# Mutating a minibinder against a phage head-tail connector protein

The target is the phage gp6-like head-tail connector protein from Bacillota.

Target sequence: MENYELLIECKKGLGISEGSNVFDGLLNQKIKAIKSYMKNAGVSDAKMEDDLAVGVIVMGVADLWQTSPGEVRFSPALNTLINQLTYDSEVT

Starting binder sequence: MSIREKVLGIFEAVAKKLIEKGVDEKAVEMMLASLKSASTDYLEAQPEEAQLQFLNGLENEDPKVLEEQVKGMVEARIKKKAAN

Predicted starting complex, target first:
């Protein structure tokens, strides 16, 4: 569980200062949502720890950050990467 | 004022300050809308104690530091769109 490290990577991707913790609760909520989405799509627990998964989670948090109220939509790029992780989970 | 109204007011004040300092007004307004939405979703999912912790964190943060964080978010969004 590298939650602290994942939180730092999300801050970098969103332009938030790494020394600030004011948004940690918001970020953790979005991280949890993205992990659930990936697991429901078929990403294995082992692949959730992969370095590629970190990048996917950061991208997903950024997508949620920009979503209009009442409309949750993930970019095609995000879904493509999730599908790749799911495929690798089943093959490997 | 409710906890939510206080939180949203803090973000509105920061956005106004950034616009006064010459940050792109449309980009700031889009980020403000996103922060309001994300904060509302977060607050509605939390018990009152956690809501107060979030508000207190914002109220206790140095206003200049908070401005820099929101400015960073605005600039990161601009950079992401330009990379398309």
């Amino acid at each position: 569980m590298e939650n602290y490290e994942l939180l730092i990577e999300c801050k970098k991707g969103l332009g938030i200062s790494e020394g600030s913790n004011v948004f940690d609760g918001l970020l953790n909520q979005k991280i949890k949502a993205i992990k659930s989405y990936m697991k429901n799509a078929g990403v294995s627990d082992a692949k959730m720890e992969d370095d590629l998964a970190v990048g996917v989670i950061v991208m997903g948090v950024a997508d949620l950050w920009q979503t209009s109220p009442g409309e949750v939509r993930f970019s095609p790029a995000l879904n493509t990467l999730i599908n790749q992780l799911t495929y690798d989970s089943e093959v490997t | 004022m409710s906890i939510r109204e206080k939180v949203l007011g803090i973000f509105e004040a920061v956005a106004k300050k950034l616009i006064e300092k010459g940050v792109d007004e449309k980009a700031v307004e889009m980020m403000l809308a996103s922060l309001k939405s994300a904060s509302t979703d977060y607050l509605e999912a939390q018990p009152e104690e956690a809501q107060l912790q979030f508000l207190n964190g914002l109220e206790n943060e140095d206003p200049k530091v908070l401005e820099e964080q929101v400015k960073g978010m605005v600039e990161a969004r601009i950079k992401k769109k330009a990379a398309n």

Every structure and outcome described here is predicted by computation, and none is measured.

Mutant 1. The starting binder, our first reference, receives Y42L and R77L. Y42, in helix 2, rests against target G25, L26 and Q29, while R77, in helix 4, lies against target Q66. Predicted affinity falls, and both mutations are dropped. The mutant cannot be placed reliably on the target. Leucine may cover less surface than the tyrosine ring, but this pair cannot show which change is responsible.

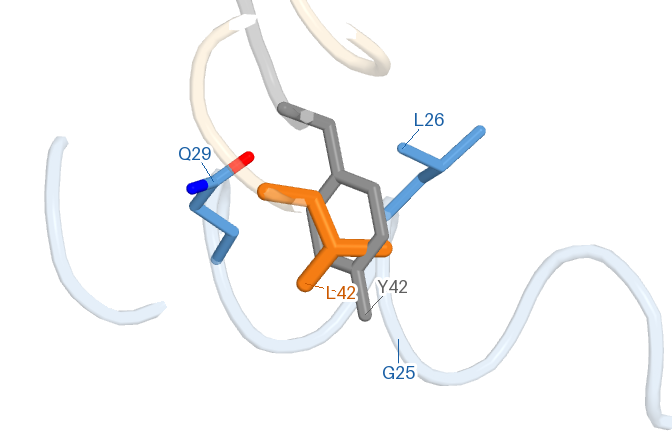
Binder mutation Y42L, with the old side chain in gray, the new one in orange, and target G25, L26 and Q29 in blue. In every panel, a dashed line is a polar contact in that particular model; the text counts only contacts that most of the models share.

Mutant 2. R77H alone replaces the arginine beside target Q66. Predicted affinity holds level, so the reference stays. Histidine also rests on Q66, and the backbone of binder D41 gains a hydrogen bond to target Q29. The Q66 contact apparently does not require arginine's length or charge.

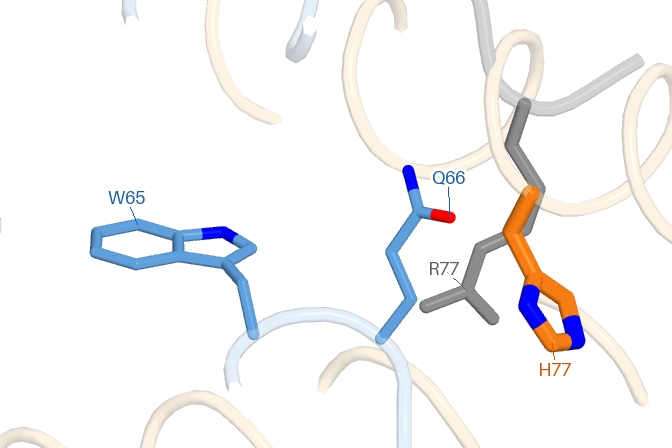
Binder mutation R77H beside target W65 and Q66.

Mutant 3. S39T alters a helix 2 serine that grazes target L26, and F54D replaces a helix 3 ring packed against the same leucine. Predicted affinity falls steeply, and neither is kept. No dependable binding pose emerges. A likely cause is the aspartate, since burying a charge against a hydrophobic side chain is costly, although S39T could contribute.

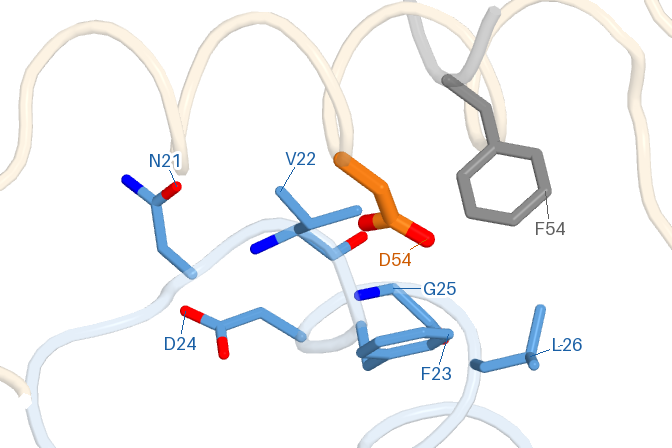
Binder mutation F54D, overlaid on the reference pose, with target N21, V22, F23, D24, G25 and L26.

Mutant 4. Y42W enlarges the ring that covers target G25, L26 and Q29. The result is a fall in predicted affinity, so tyrosine stays. The modelled complex is too uncertain for its contacts to be read. Still, this single mutation suggests that being aromatic is not enough here, and that tyrosine's shape or hydroxyl matters.

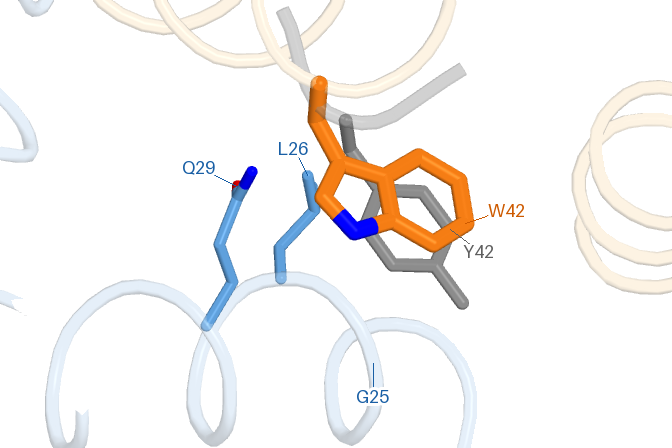
Binder mutation Y42W with target G25, L26 and Q29.

Mutant 5. L35F and A38T in helix 2 accompany R77Y. L35 lightly touches target F23 and W65, A38 just reaches target L26, and R77 leans on target Q66. Predicted affinity falls sharply, and all three are discarded. With no trustworthy pose, the cause is open: the new rings may crowd their neighbors, or threonine may bring a hydroxyl into a nonpolar spot.

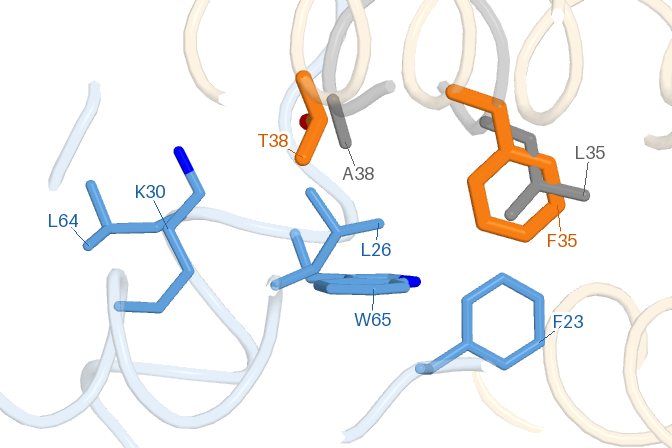
Binder mutations A38T and L35F with target F23, L26, K30, L64 and W65.

Mutant 6. L35A trims the leucine near target F23 and W65, L58Y replaces a helix 3 leucine seated on target V22, and R77N shortens the side chain at target Q66. A large fall in predicted affinity leaves the reference in place. The binder's position on the target becomes uncertain. Lost packing at 35 or excess bulk at 58 could be responsible, but neither is tested alone.

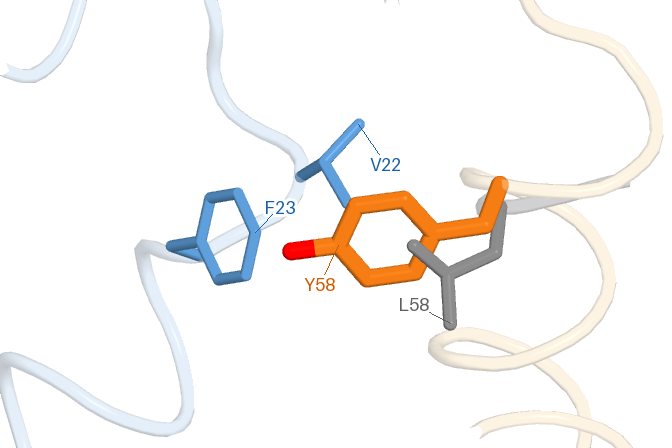
Binder mutation L58Y, overlaid on the reference pose, with target V22 and F23.

Mutant 7. A45G removes a helix 2 methyl group that brushes target Q29. Predicted affinity is about the same, and alanine is retained. Glycine makes no lasting target contact, so the original touch probably contributes little.

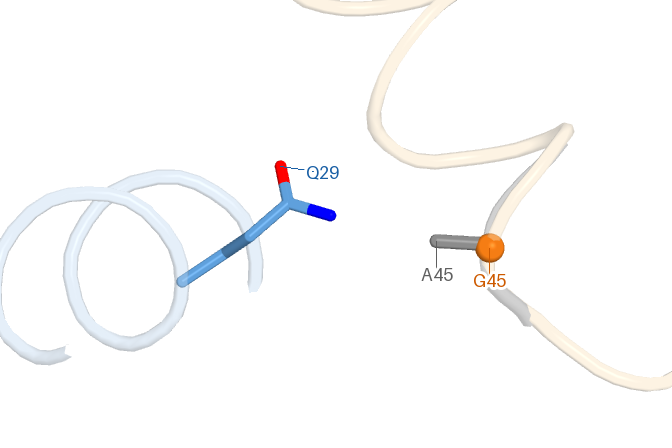
Binder mutation A45G near target Q29.

Mutant 8. Q69D changes a helix 4 glutamine that lies against target S17, S20 and F23 and hydrogen-bonds to S20. Predicted affinity rises, and this mutant becomes the reference. Aspartate keeps the S20 bond and the F23 contact, and adds hydrogen bonds to both the side chain and backbone of S17. The shorter side chain seems to put its accepting oxygens where this target loop offers donors.

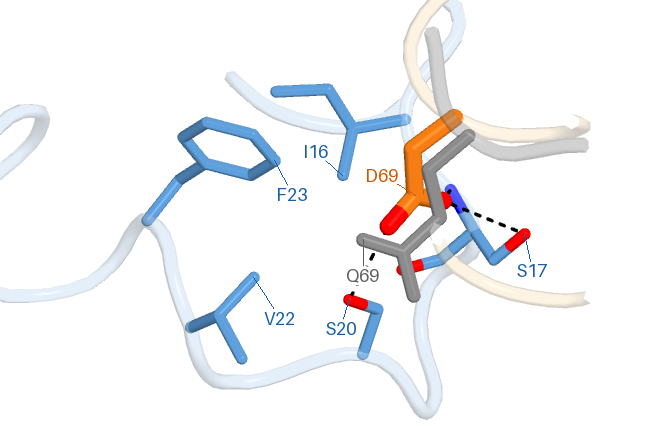
Binder mutation Q69D with target I16, S17, S20, V22 and F23.

Mutant 9. E61L puts leucine in place of a binder loop glutamate that rests on target V22. Predicted affinity falls, so glutamate stays. Leucine still meets V22, while binder A33 gains contact with target P69 and binder R77 hydrogen-bonds to the backbone of target Q66. These contacts do not explain the loss.

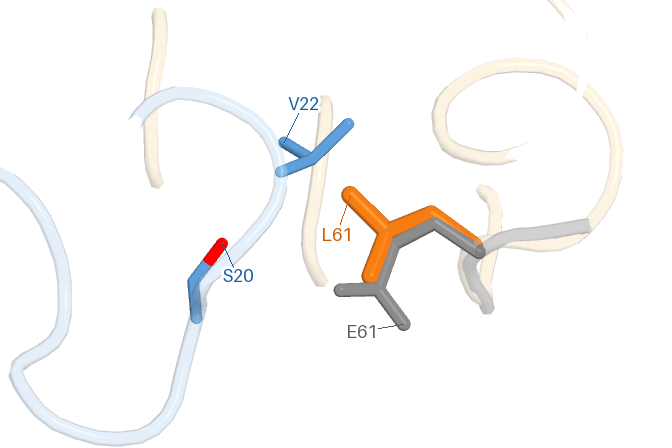
Binder mutation E61L with target S20 and V22.

Mutant 10. A38V enlarges an alanine that only skims target L26, K30 and W65, and K80Y replaces a helix 4 lysine salt-bridged to target D63. Predicted affinity rises, and both mutations join Q69D in the reference. Valine now packs against those same neighbors, while tyrosine lies along target A62, D63 and Q66 and hydrogen-bonds to D63. Elsewhere, binder F54 reaches target F23 and binder R77 hydrogen-bonds to target S68 and the Q66 backbone, though binder D41 loses a salt bridge to target K30. Fuller packing plausibly outweighs the lost charge pairs, but the credit cannot be divided between the mutations.

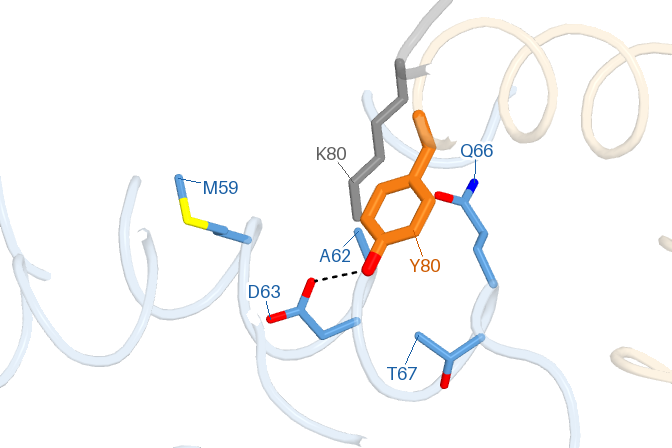
Binder mutation K80Y with target M59, A62, D63, Q66 and T67.

Mutant 11. D41L, L58F and Y80F are made together. D41, in helix 2, lightly contacts target Q29 and K30, L58 sits on target V22, and Y80 meets target A62, D63 and Q66, with a hydrogen bond to D63. Predicted affinity falls, and none is carried forward. L41 grazes Q29 and F58 spans target V22 and F23, but F80 is left with only faint contact to D63 and Q66. Binder V38, F54 and K81 also lose contacts with target W65, F23 and E71, respectively. The tyrosine hydroxyl may have anchored its ring, though crowding by F58 is another possibility.

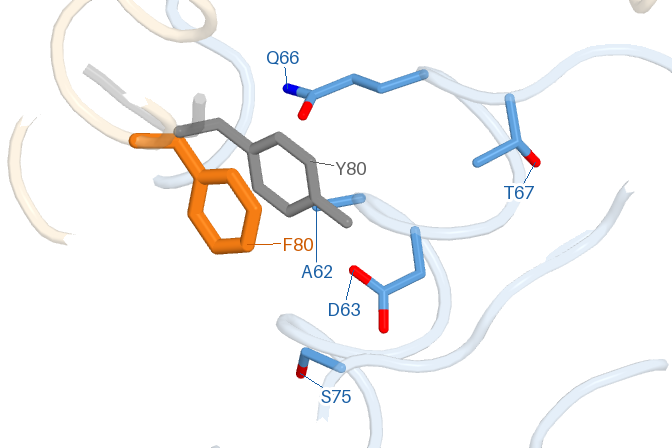
Binder mutation Y80F with target A62, D63, Q66, T67 and S75.

Mutant 12. This mutant combines S34N, Q46E and R77L. S34, in helix 2, skirts target W65 through S68, and Q46, in a loop, brushes target Q29. R77 rests on target Q66 and hydrogen-bonds to its backbone and to S68. Predicted affinity rises, making this the reference. N34 now bonds to the Q66 backbone, L77 keeps the packing on Q66, and E46 has no persistent contact. Binder D41 gains a backbone hydrogen bond to target Q29 and recovers its salt bridge to K30. Binder F54 shifts from target F23 to L26, and binder Y80 leaves target A62. Asparagine may take over part of arginine's polar role, although no mutation is isolated.

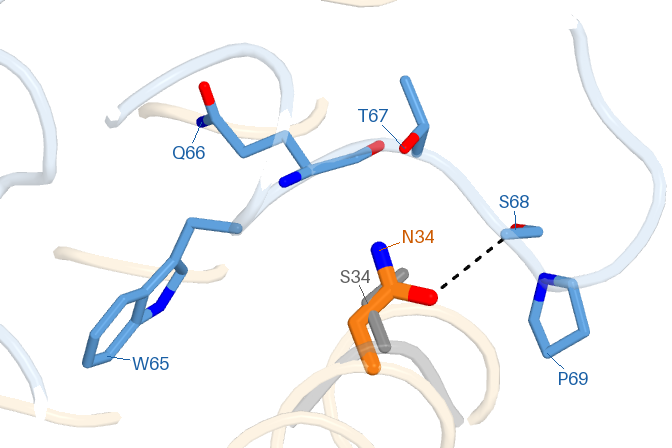
Binder mutation S34N with target W65, Q66, T67, S68 and P69.

Mutant 13. F11L shrinks a helix 1 residue touching target F23, S39T alters the serine near target L26, and D69N neutralizes the aspartate bonded to target S17 and S20. Predicted affinity hardly moves, and the reference stands. L11 loses steady contact, and T39 still only grazes L26. N69 keeps the bonds to S20 and the S17 backbone and meets target I16. Binder L35 and F54 gain contacts while M73, A76 and K81 lose some. Repacking may offset the missing ring, and hydrogen-bond geometry at 69 may matter more than charge.

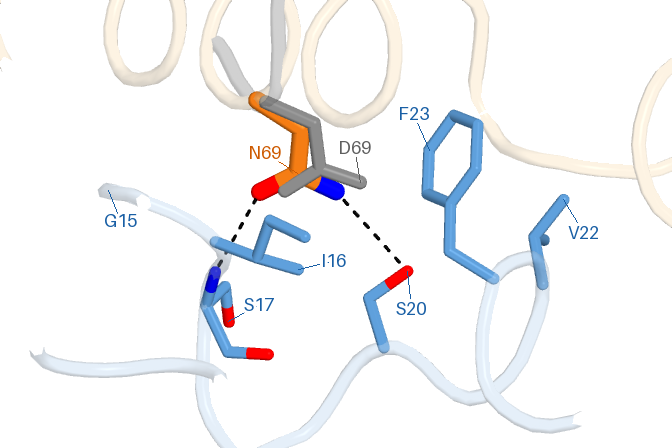
Binder mutation D69N with target G15, I16, S17, S20, V22 and F23.

Mutant 14. R4E changes a helix 1 residue with no regular target contact, and M30E changes a helix 2 residue that just reaches target S68. With predicted affinity essentially unchanged, neither is adopted. Neither glutamate engages the target steadily. Binder S37 gains contact with target P69, while binder A76 and K81 lose their polar links to the target. Both mutated sites are probably too peripheral to matter much.

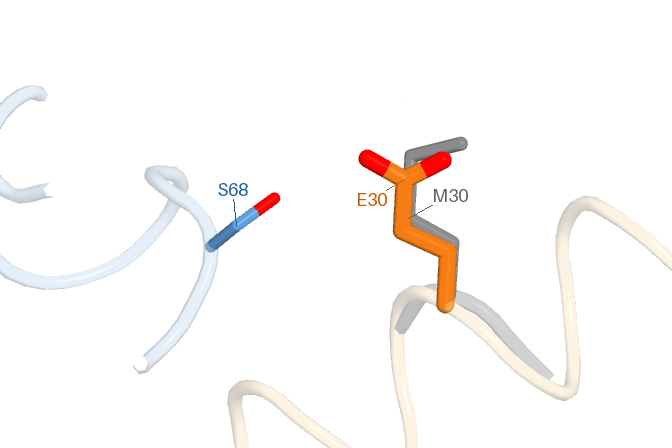
Binder mutation M30E near target S68.

Mutant 15. K81L removes a helix 4 lysine that hydrogen-bonds to the backbone of target Q66 and forms a salt bridge with target E71. Predicted affinity stays about level, and the reference is kept. Leucine finds no stable partner. Binder S37 picks up target P69, while binder M73 loses target W65 and binder A76 loses its bond to Q66. The lysine's interactions seem to add little, perhaps because water competes for them.

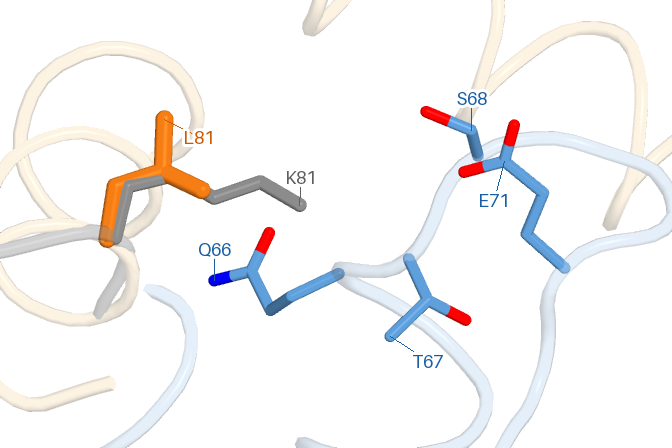
Binder mutation K81L with target Q66, T67, S68 and E71.

Mutant 16. A45V enlarges the alanine near target Q29, and K64E reverses a helix 4 charge that has no steady target partner. There is no clear change in predicted affinity, so neither is retained. Valine still only brushes Q29, and binder N34 adds a hydrogen bond to the backbone of target W65. Together with A45G, this suggests that position 45 tolerates modest changes in size.

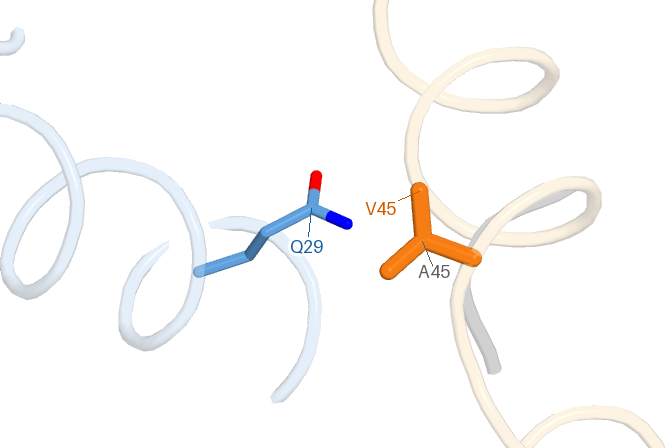
Binder mutation A45V near target Q29.

The best design overall is mutant 12, which carries S34N, A38V, Q46E, Q69D, R77L and K80Y. Its predicted affinity is far above that of the starting binder, and its interface is modelled with confidence.

Final binder sequence: MSIREKVLGIFEAVAKKLIEKGVDEKAVEMMLANLKSVSTDYLEAEPEEAQLQFLNGLENEDPKVLEEDVKGMVEALIKYKAAN

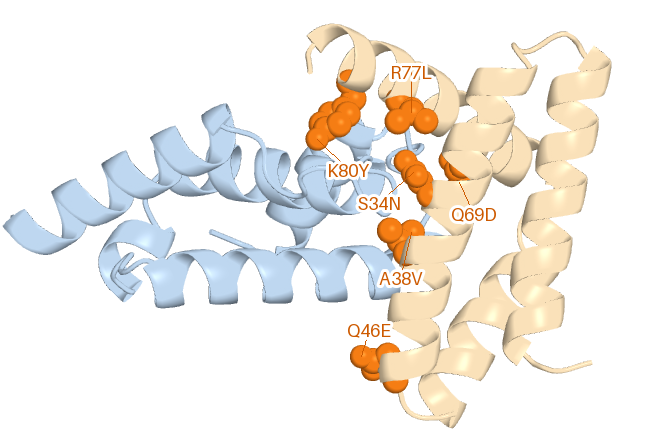
The whole final complex, with the target in pale blue, the binder in pale orange, and side chains that differ from the start as orange spheres.

Against this target, the predictions favor a closely fitted hydrophobic center bordered by hydrogen bonds. Binder F11, L66 and M73 gather on target F23, binder L58 covers target V22, and binder F54 and Y42 cover target L26. Tyrosine is preferred to tryptophan at 42, and a compact nonpolar valine at 38 appears to suit target K30 and W65.

At the border, the clearest preference is for a short hydrogen-bond acceptor at binder position 69, aspartate or possibly asparagine, facing target S17 and S20. On evidence from combined mutations, the predictions also favor tyrosine at 80 for target D63 and asparagine at 34 for the target Q66 backbone. Binder position 77 can pack on Q66 without being arginine, and positions 4, 30, 45, 64 and 81 tolerate the changes tried.

The predictions disfavor leucine in place of binder E61. Less certainly, because these changes come only in combinations, they argue against leucine at 42, aspartate at 54, aromatic rings at 58, resizing L35 and removing the hydroxyl of Y80.